# Recognition of a Streptomyces cupin by a minibinder

The target, a cupin type-2 domain-containing protein from Streptomyces: MSPRTPRHSTALHGNGRGPALHVISASPENVTASPNATMTGLAAPSRGSSELSTWHVDMPAGATGPEHAVSREQVWQLTAGSLEVTCDGRTEKVSAGQTLVLPPDVLRRIHAPERFEAYVVMRADGVASVPGTEGTRVLPWAR

The starting binder, 73 residues long: MEIVTMEFFEENFDTPEDFLEFLEKQVPASDKEFTELASKIRKALEEGASDEEIRELLEPIIEYFERYLLGLV

The site combined nonpolar target residues from strands (Met39, Val57, Trp76) and a helix (Trp141) with loops carrying Pro35 and Asn36, Thr64 to His68, and Ala128 to Leu139. The target's Arg108, Arg109 and Arg137 added positive charge. Nothing here was measured; all structures and binding effects were computational predictions. Each variant was made from the best design so far, called the template.

## Phenylalanine 22 to histidine, leucine 70 to histidine, valine 73 to arginine

The binder with these substitutions was predicted to underperform the starting template. Its Val73 had nestled against the target's Met39, Val57, Trp76 and Trp141. Arginine kept those neighbors and hydrogen-bonded to target Asn36, but a charge probably suited such nonpolar surroundings poorly. Binder His22 also drew away from target Gly132, so the cause remained uncertain.

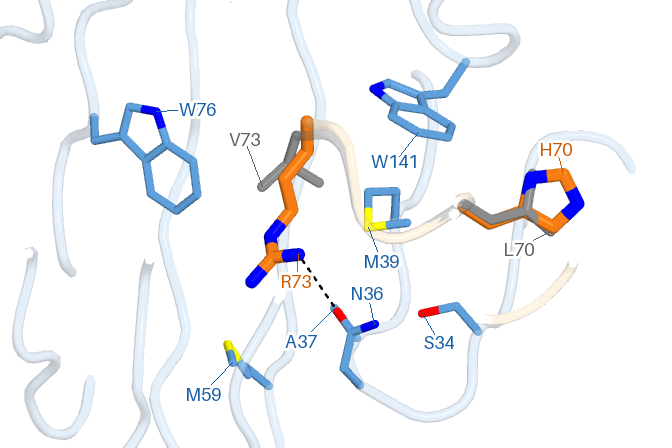
Valine 73 to arginine and leucine 70 to histidine, with old side chains gray, new ones orange, and target residues including Asn36, Met39 and Trp76 blue. The close-ups each come from a single predicted structure, whose polar contacts are dashed; only those that persist from model to model count as bonds in the text.

## Valine 73 to isoleucine

The computed verdict on valine 73 to isoleucine was essentially no change, and the template stood. Isoleucine met the same nonpolar target residues as valine, suggesting that they tolerated an extra carbon without rewarding it.

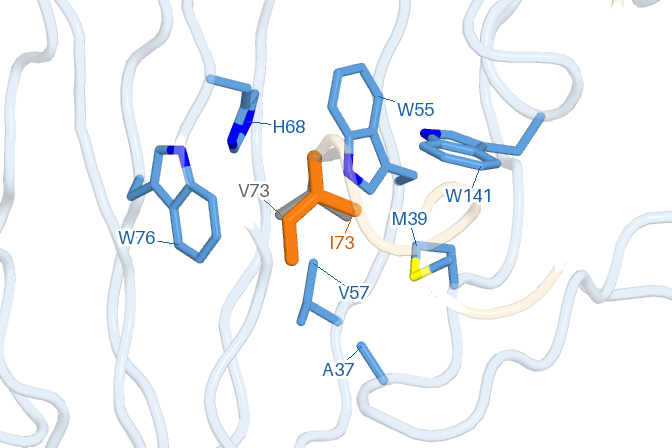
Valine 73 to isoleucine among target Met39, Val57, Trp76 and Trp141.

## Leucine 72 to methionine

Leucine 72 to methionine was expected to make a tighter binder, and this variant became the template. Both side chains lay against the target's Pro66, His68, Ala128, Val130 and Arg137, so the contacts did not explain the gain. Flexible, unbranched methionine may simply have fitted more comfortably.

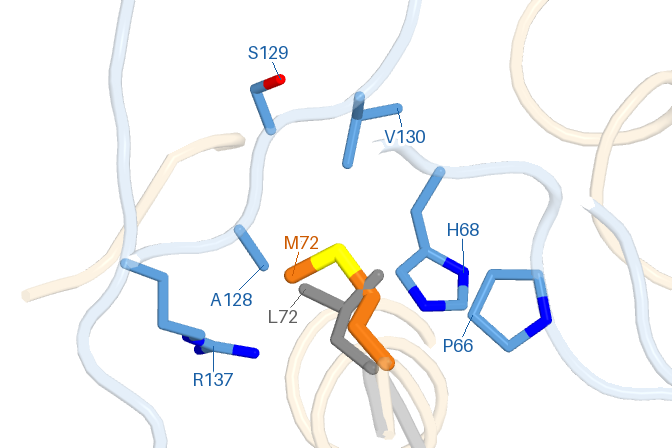
Leucine 72 to methionine beside target Pro66, His68, Ala128 and Val130.

## Lysine 25 to tryptophan, tyrosine 68 to methionine

Versus the template, this variant was predicted to bind far worse. Binder Tyr68 had hydrogen-bonded to target Asn36, Arg109 and the backbone of Thr64 and Gly65, whereas methionine merely rested on target Pro35 and Pro66. Losing that network was probably costly, although binder position 25 also lost its backbone hydrogen bond to target Arg109.

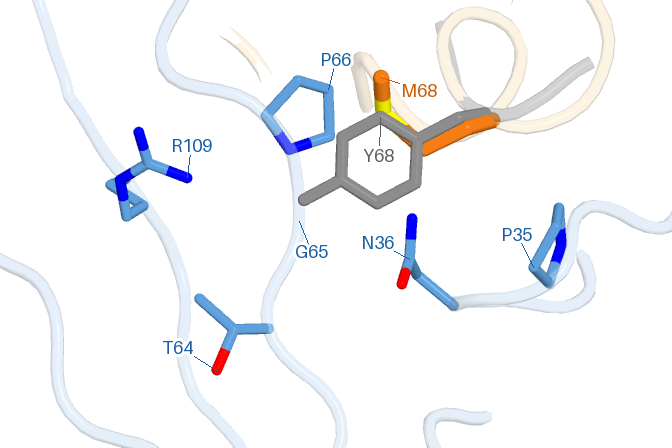
Tyrosine 68 to methionine near target Asn36, Thr64, Gly65 and Arg109.

## Glutamine 26 to asparagine, glutamate 66 to arginine, leucine 70 to isoleucine

Prediction placed this combination below the template. The binder's shorter Asn26 no longer reached target Glu67 or Val130, and its residue 70 shifted from target Thr32 to Ser34. Charge reversal at binder position 66 removed a salt bridge to target Arg137. Any of these could have contributed.

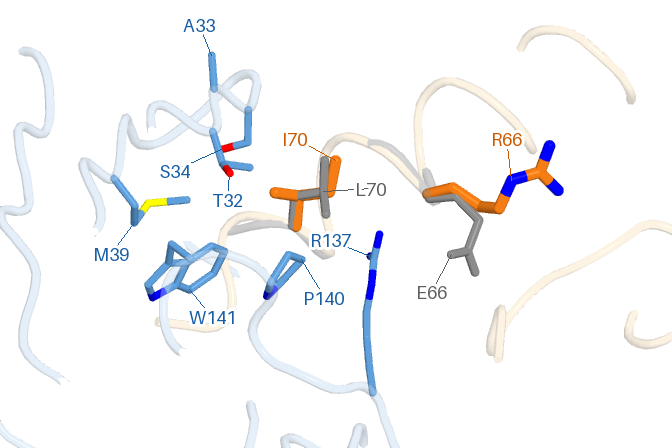
Leucine 70 to isoleucine and glutamate 66 to arginine, with target Thr32, Ser34 and Arg137.

## Isoleucine 3 to histidine

The binder with isoleucine 3 to histidine roughly matched the template in predicted binding and was not retained. Isoleucine had touched target Thr133, Gly135, Thr136 and Arg137; histidine kept only the last. New contacts from the binder's first two residues may have compensated.

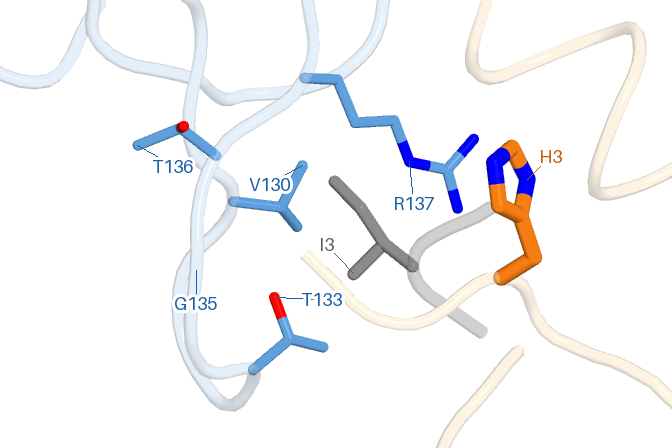
Isoleucine 3 to histidine beside target Thr133, Thr136 and Arg137.

## Glutamine 26 to glutamate, tyrosine 64 to isoleucine, valine 73 to tyrosine

The computed result for these substitutions was a large loss. The binder could not be placed reliably, leaving its new contacts unknown. Tyrosine may have been too bulky for valine's niche beside target Trp76 and Trp141, but it was not tested alone.

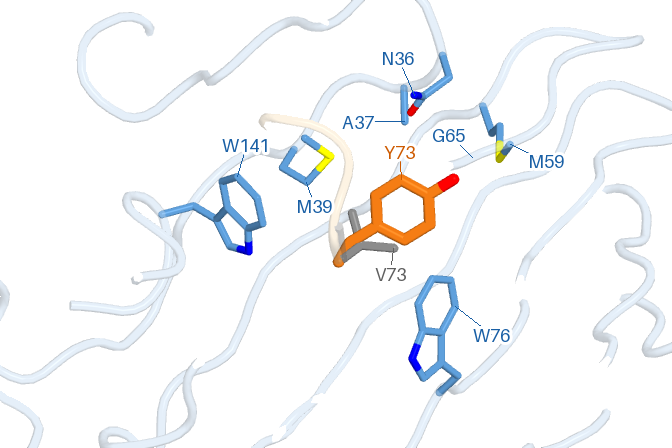
Valine 73 to tyrosine, with target Met39, Trp76 and Trp141.

## Proline 28 to tryptophan, leucine 69 to histidine, methionine 72 to serine

These substitutions were expected to make a far looser binder, and no dependable arrangement of the complex emerged. The template's Leu69 and Met72 had both covered target Pro66 and Val130, a nonpolar surface that polar replacements would plausibly serve less well. Removing the binder's loop proline may also have mattered.

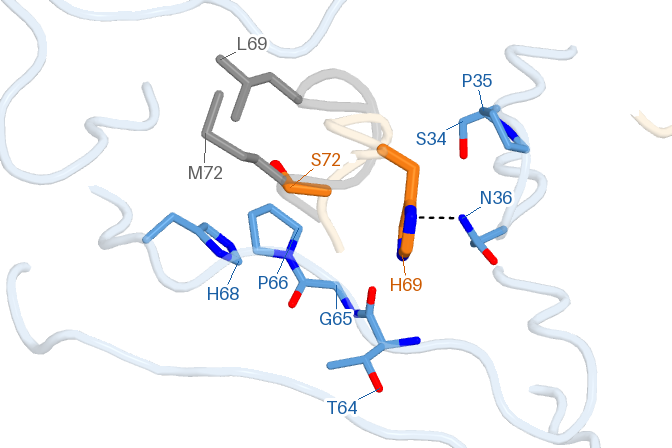
Methionine 72 to serine and leucine 69 to histidine, with target Pro66 and His68.

## Glutamate 2 to tyrosine, glutamine 26 to valine, glycine 71 to leucine

Compared with the template, this variant bound far worse in the model. Binder Gly71 had only grazed the target, whereas leucine pressed against target Asn36, Ala37 and Gly65, perhaps crowding a tight space. Meanwhile, binder Val26 lacked glutamine's hydrogen bonds, and Tyr2 found no lasting partner.

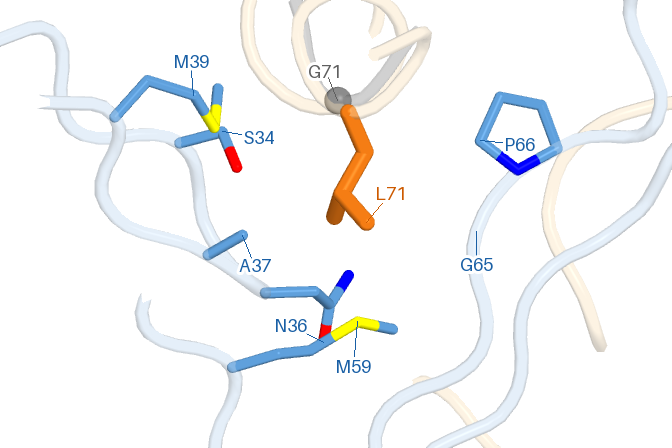
Glycine 71 to leucine beside target Asn36, Ala37 and Gly65.

## Phenylalanine 8 to asparagine, tyrosine 68 to leucine

The calculations put this pair far below the template. Binder Leu68 touched only target Pro35, and binder residue 8 lost contact with target Thr133. As with methionine, a nonpolar replacement forfeited the tyrosine's hydrogen bonds, pointing to their importance without isolating it.

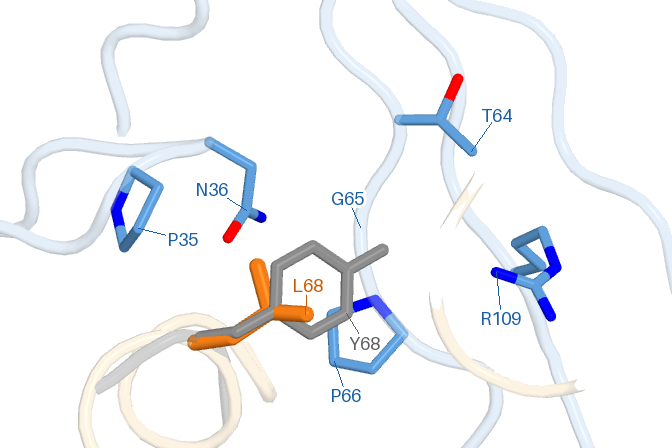
Tyrosine 68 to leucine near target Pro35, Thr64 and Gly65.

## Glutamate 2 to glutamine, isoleucine 3 to histidine, glutamine 26 to phenylalanine

The binder with these substitutions was predicted to outbind the template, and all three were carried forward. Its Phe26 gave up glutamine's hydrogen bond to target Glu67 but offered a broad ring to target Val130 and Thr133. The backbones of binder Met1 and Gln2 hydrogen-bonded to target Glu134 and Arg137, respectively. Since His3 alone had been neutral, the gain probably required at least one of its companions.

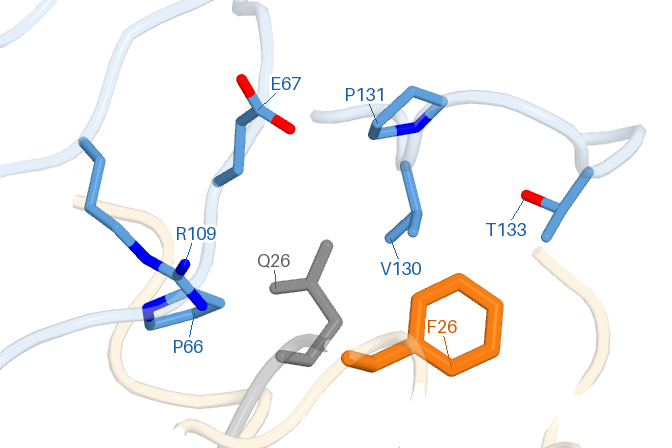
Glutamine 26 to phenylalanine beside target Arg109, Val130 and Thr133.

## Methionine 1 to aspartate, phenylalanine 26 to leucine

The predicted effect of this pair on binding was a loss. Binder Asp1 hydrogen-bonded to the backbone of target Thr136 but surrendered methionine's contacts, including those with target Val130 and Thr133. Binder Leu26 also lost Thr133, so thinner coverage of this loop may have been responsible.

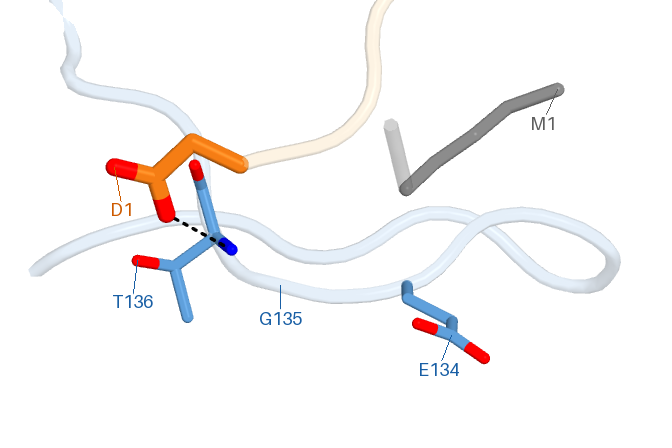
Methionine 1 to aspartate near target Glu134 to Thr136, with the old binder overlaid on the new pose.

## Methionine 1 to aspartate, arginine 67 to asparagine

These substitutions were expected to loosen binding relative to the template. Binder Asn67 still rested on target Pro35, but Asp1 only brushed the target loop from Gly135 to Arg137. The loss of methionine's packing and backbone hydrogen bonds seemed the likelier cause, though neither substitution was isolated.

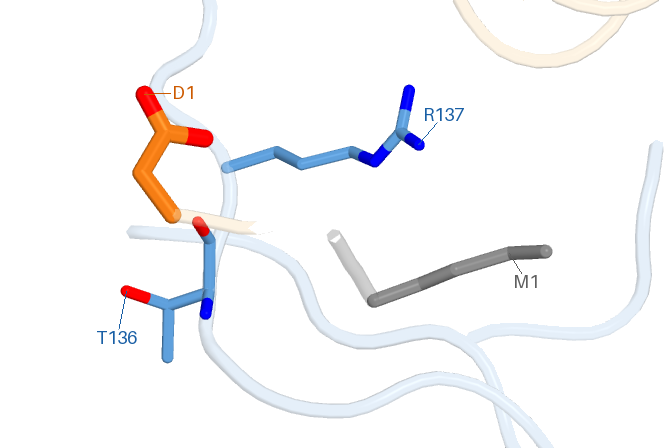
Methionine 1 to aspartate near target Thr136 and Arg137, with the old binder superimposed on the new pose.

## Phenylalanine 26 to glutamine

Against the template, phenylalanine 26 to glutamine was computed to bind worse. This reversion preserved the backbone hydrogen bond to target Arg109 but lost the packing against target Val130 and Thr133. Made alone, it showed that phenylalanine contributed, perhaps partly by steadying binder Met1, whose backbone hydrogen bonds also disappeared.

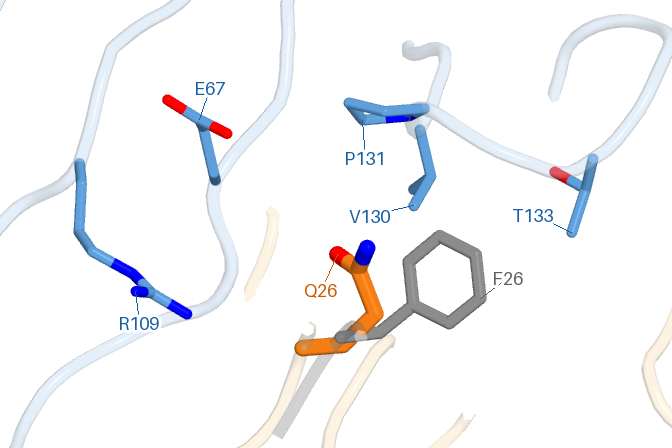
Phenylalanine 26 to glutamine beside target Arg109, Val130 and Thr133.

## Methionine 1 to aspartate, aspartate 51 to glutamate, arginine 67 to asparagine

Modelling ranked this variant below the template. Binder residue 51 had no persistent target contact in either form, and Asn67 stayed on target Pro35. Binder Asp1 again only skimmed the loop that methionine had held, and the added glutamate offered no evident rescue.

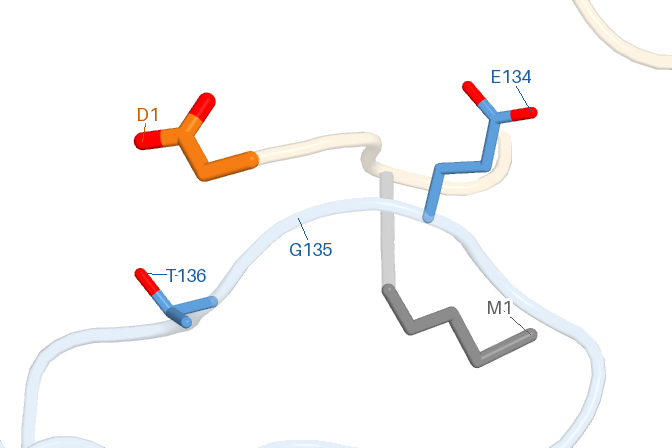
Methionine 1 to aspartate beside target Glu134 to Thr136, with the old binder laid over the new pose.

## Phenylalanine 26 to lysine, glycine 71 to tyrosine

The binder with this pair was predicted to fall far short of the template, and its position on the target was unresolved. Tyrosine may have overfilled glycine's space near target Asn36 and Pro66, while lysine replaced a useful ring with positive charge near target Arg109.

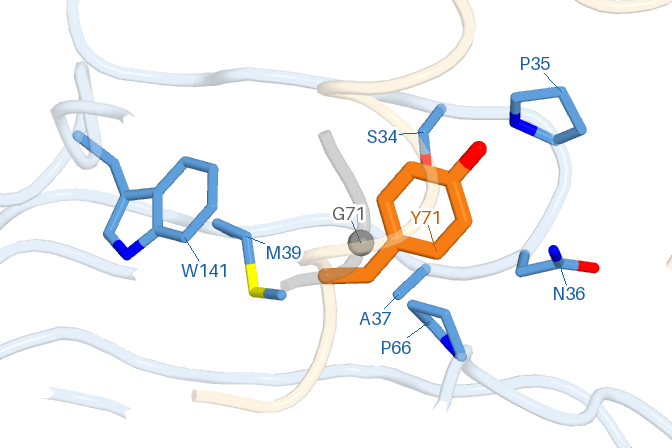
Glycine 71 to tyrosine, with target Ser34, Asn36 and Pro66.

## Methionine 1 to aspartate, phenylalanine 65 to tyrosine

The computed verdict on this pair was a gain, and both entered the template. In place of methionine's contacts, binder Asp1 lay against target Thr136 and hydrogen-bonded to its backbone, while binder Gln2 gained hydrogen bonds to target Glu134. Binder Tyr65 grazed target Pro131, where phenylalanine had made no stable contact. Earlier Asp1 variants had fared worse, one despite similar hydrogen bonds, so tyrosine may have helped, or their other substitutions may have hurt. The contacts did not settle which.

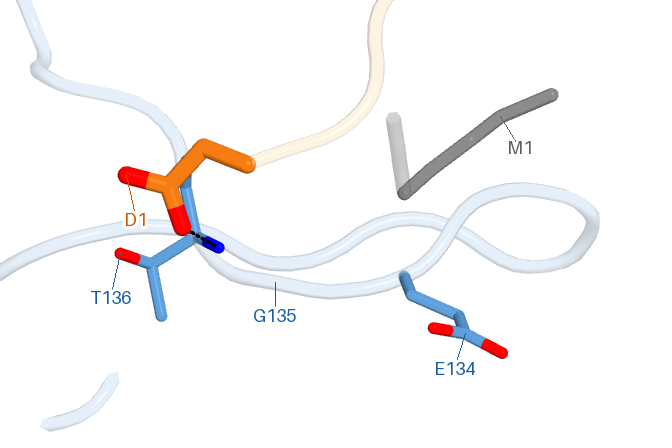
Methionine 1 to aspartate with target Glu134 to Thr136, the old binder overlaid on the new pose.

## Leucine 70 to phenylalanine, methionine 72 to alanine, valine 73 to glutamine

These substitutions were expected to make a far looser binder than the template. Binder Phe70 kept leucine's partners, but Ala72 lost target Ala128 and Arg137, retaining only His68. Binder Gln73 hydrogen-bonded to target Trp55, yet placed an amide among nonpolar residues. Lost packing and the cost of burying a polar group were both plausible causes.

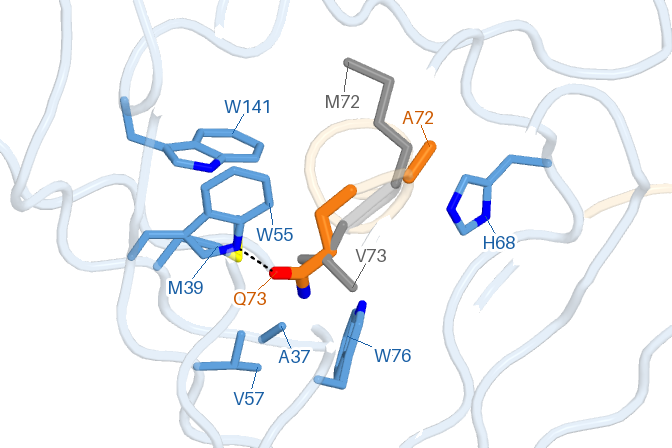
Valine 73 to glutamine and methionine 72 to alanine among target Trp55, His68 and Trp76.

## The final design and the target's preferences

The best design carried Asp1, Gln2, His3, Phe26, Tyr65 and Met72. It was predicted to bind far better than the start, with a confidently modelled interface.

Its sequence: DQHVTMEFFEENFDTPEDFLEFLEKFVPASDKEFTELASKIRKALEEGASDEEIRELLEPIIEYYERYLLGMV

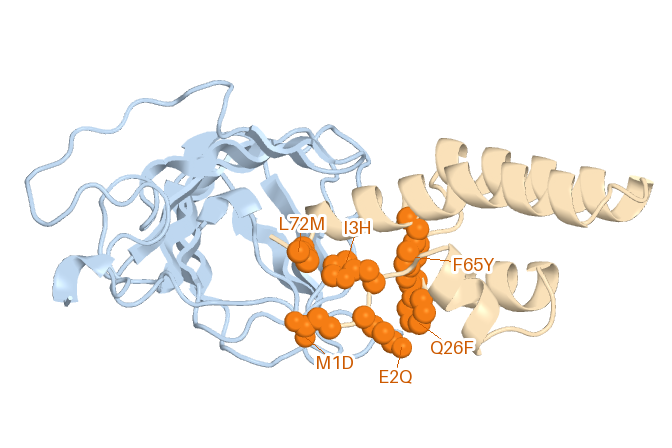
The final complex, with the target pale blue, the binder pale orange and side chains differing from the start as orange spheres.

The predictions favored an interface carried by the binder's C-terminal segment: tyrosine at 68 for hydrogen bonding, glycine at 71 for close approach, methionine at 72 for nonpolar packing, and valine or isoleucine at 73 against the target's tryptophans. Binder position 26 did best with phenylalanine, while positions 1 to 3 engaged the target loop around Glu134 and Arg137, with preferences that seemed to depend on context.

Largely on the evidence of combined substitutions, the predictions also favored keeping the binder's Glu66, Leu69 and Leu70, and avoiding aliphatic replacements at 68, bulk at 71, small side chains at 72, and charged, polar or large aromatic residues at 73.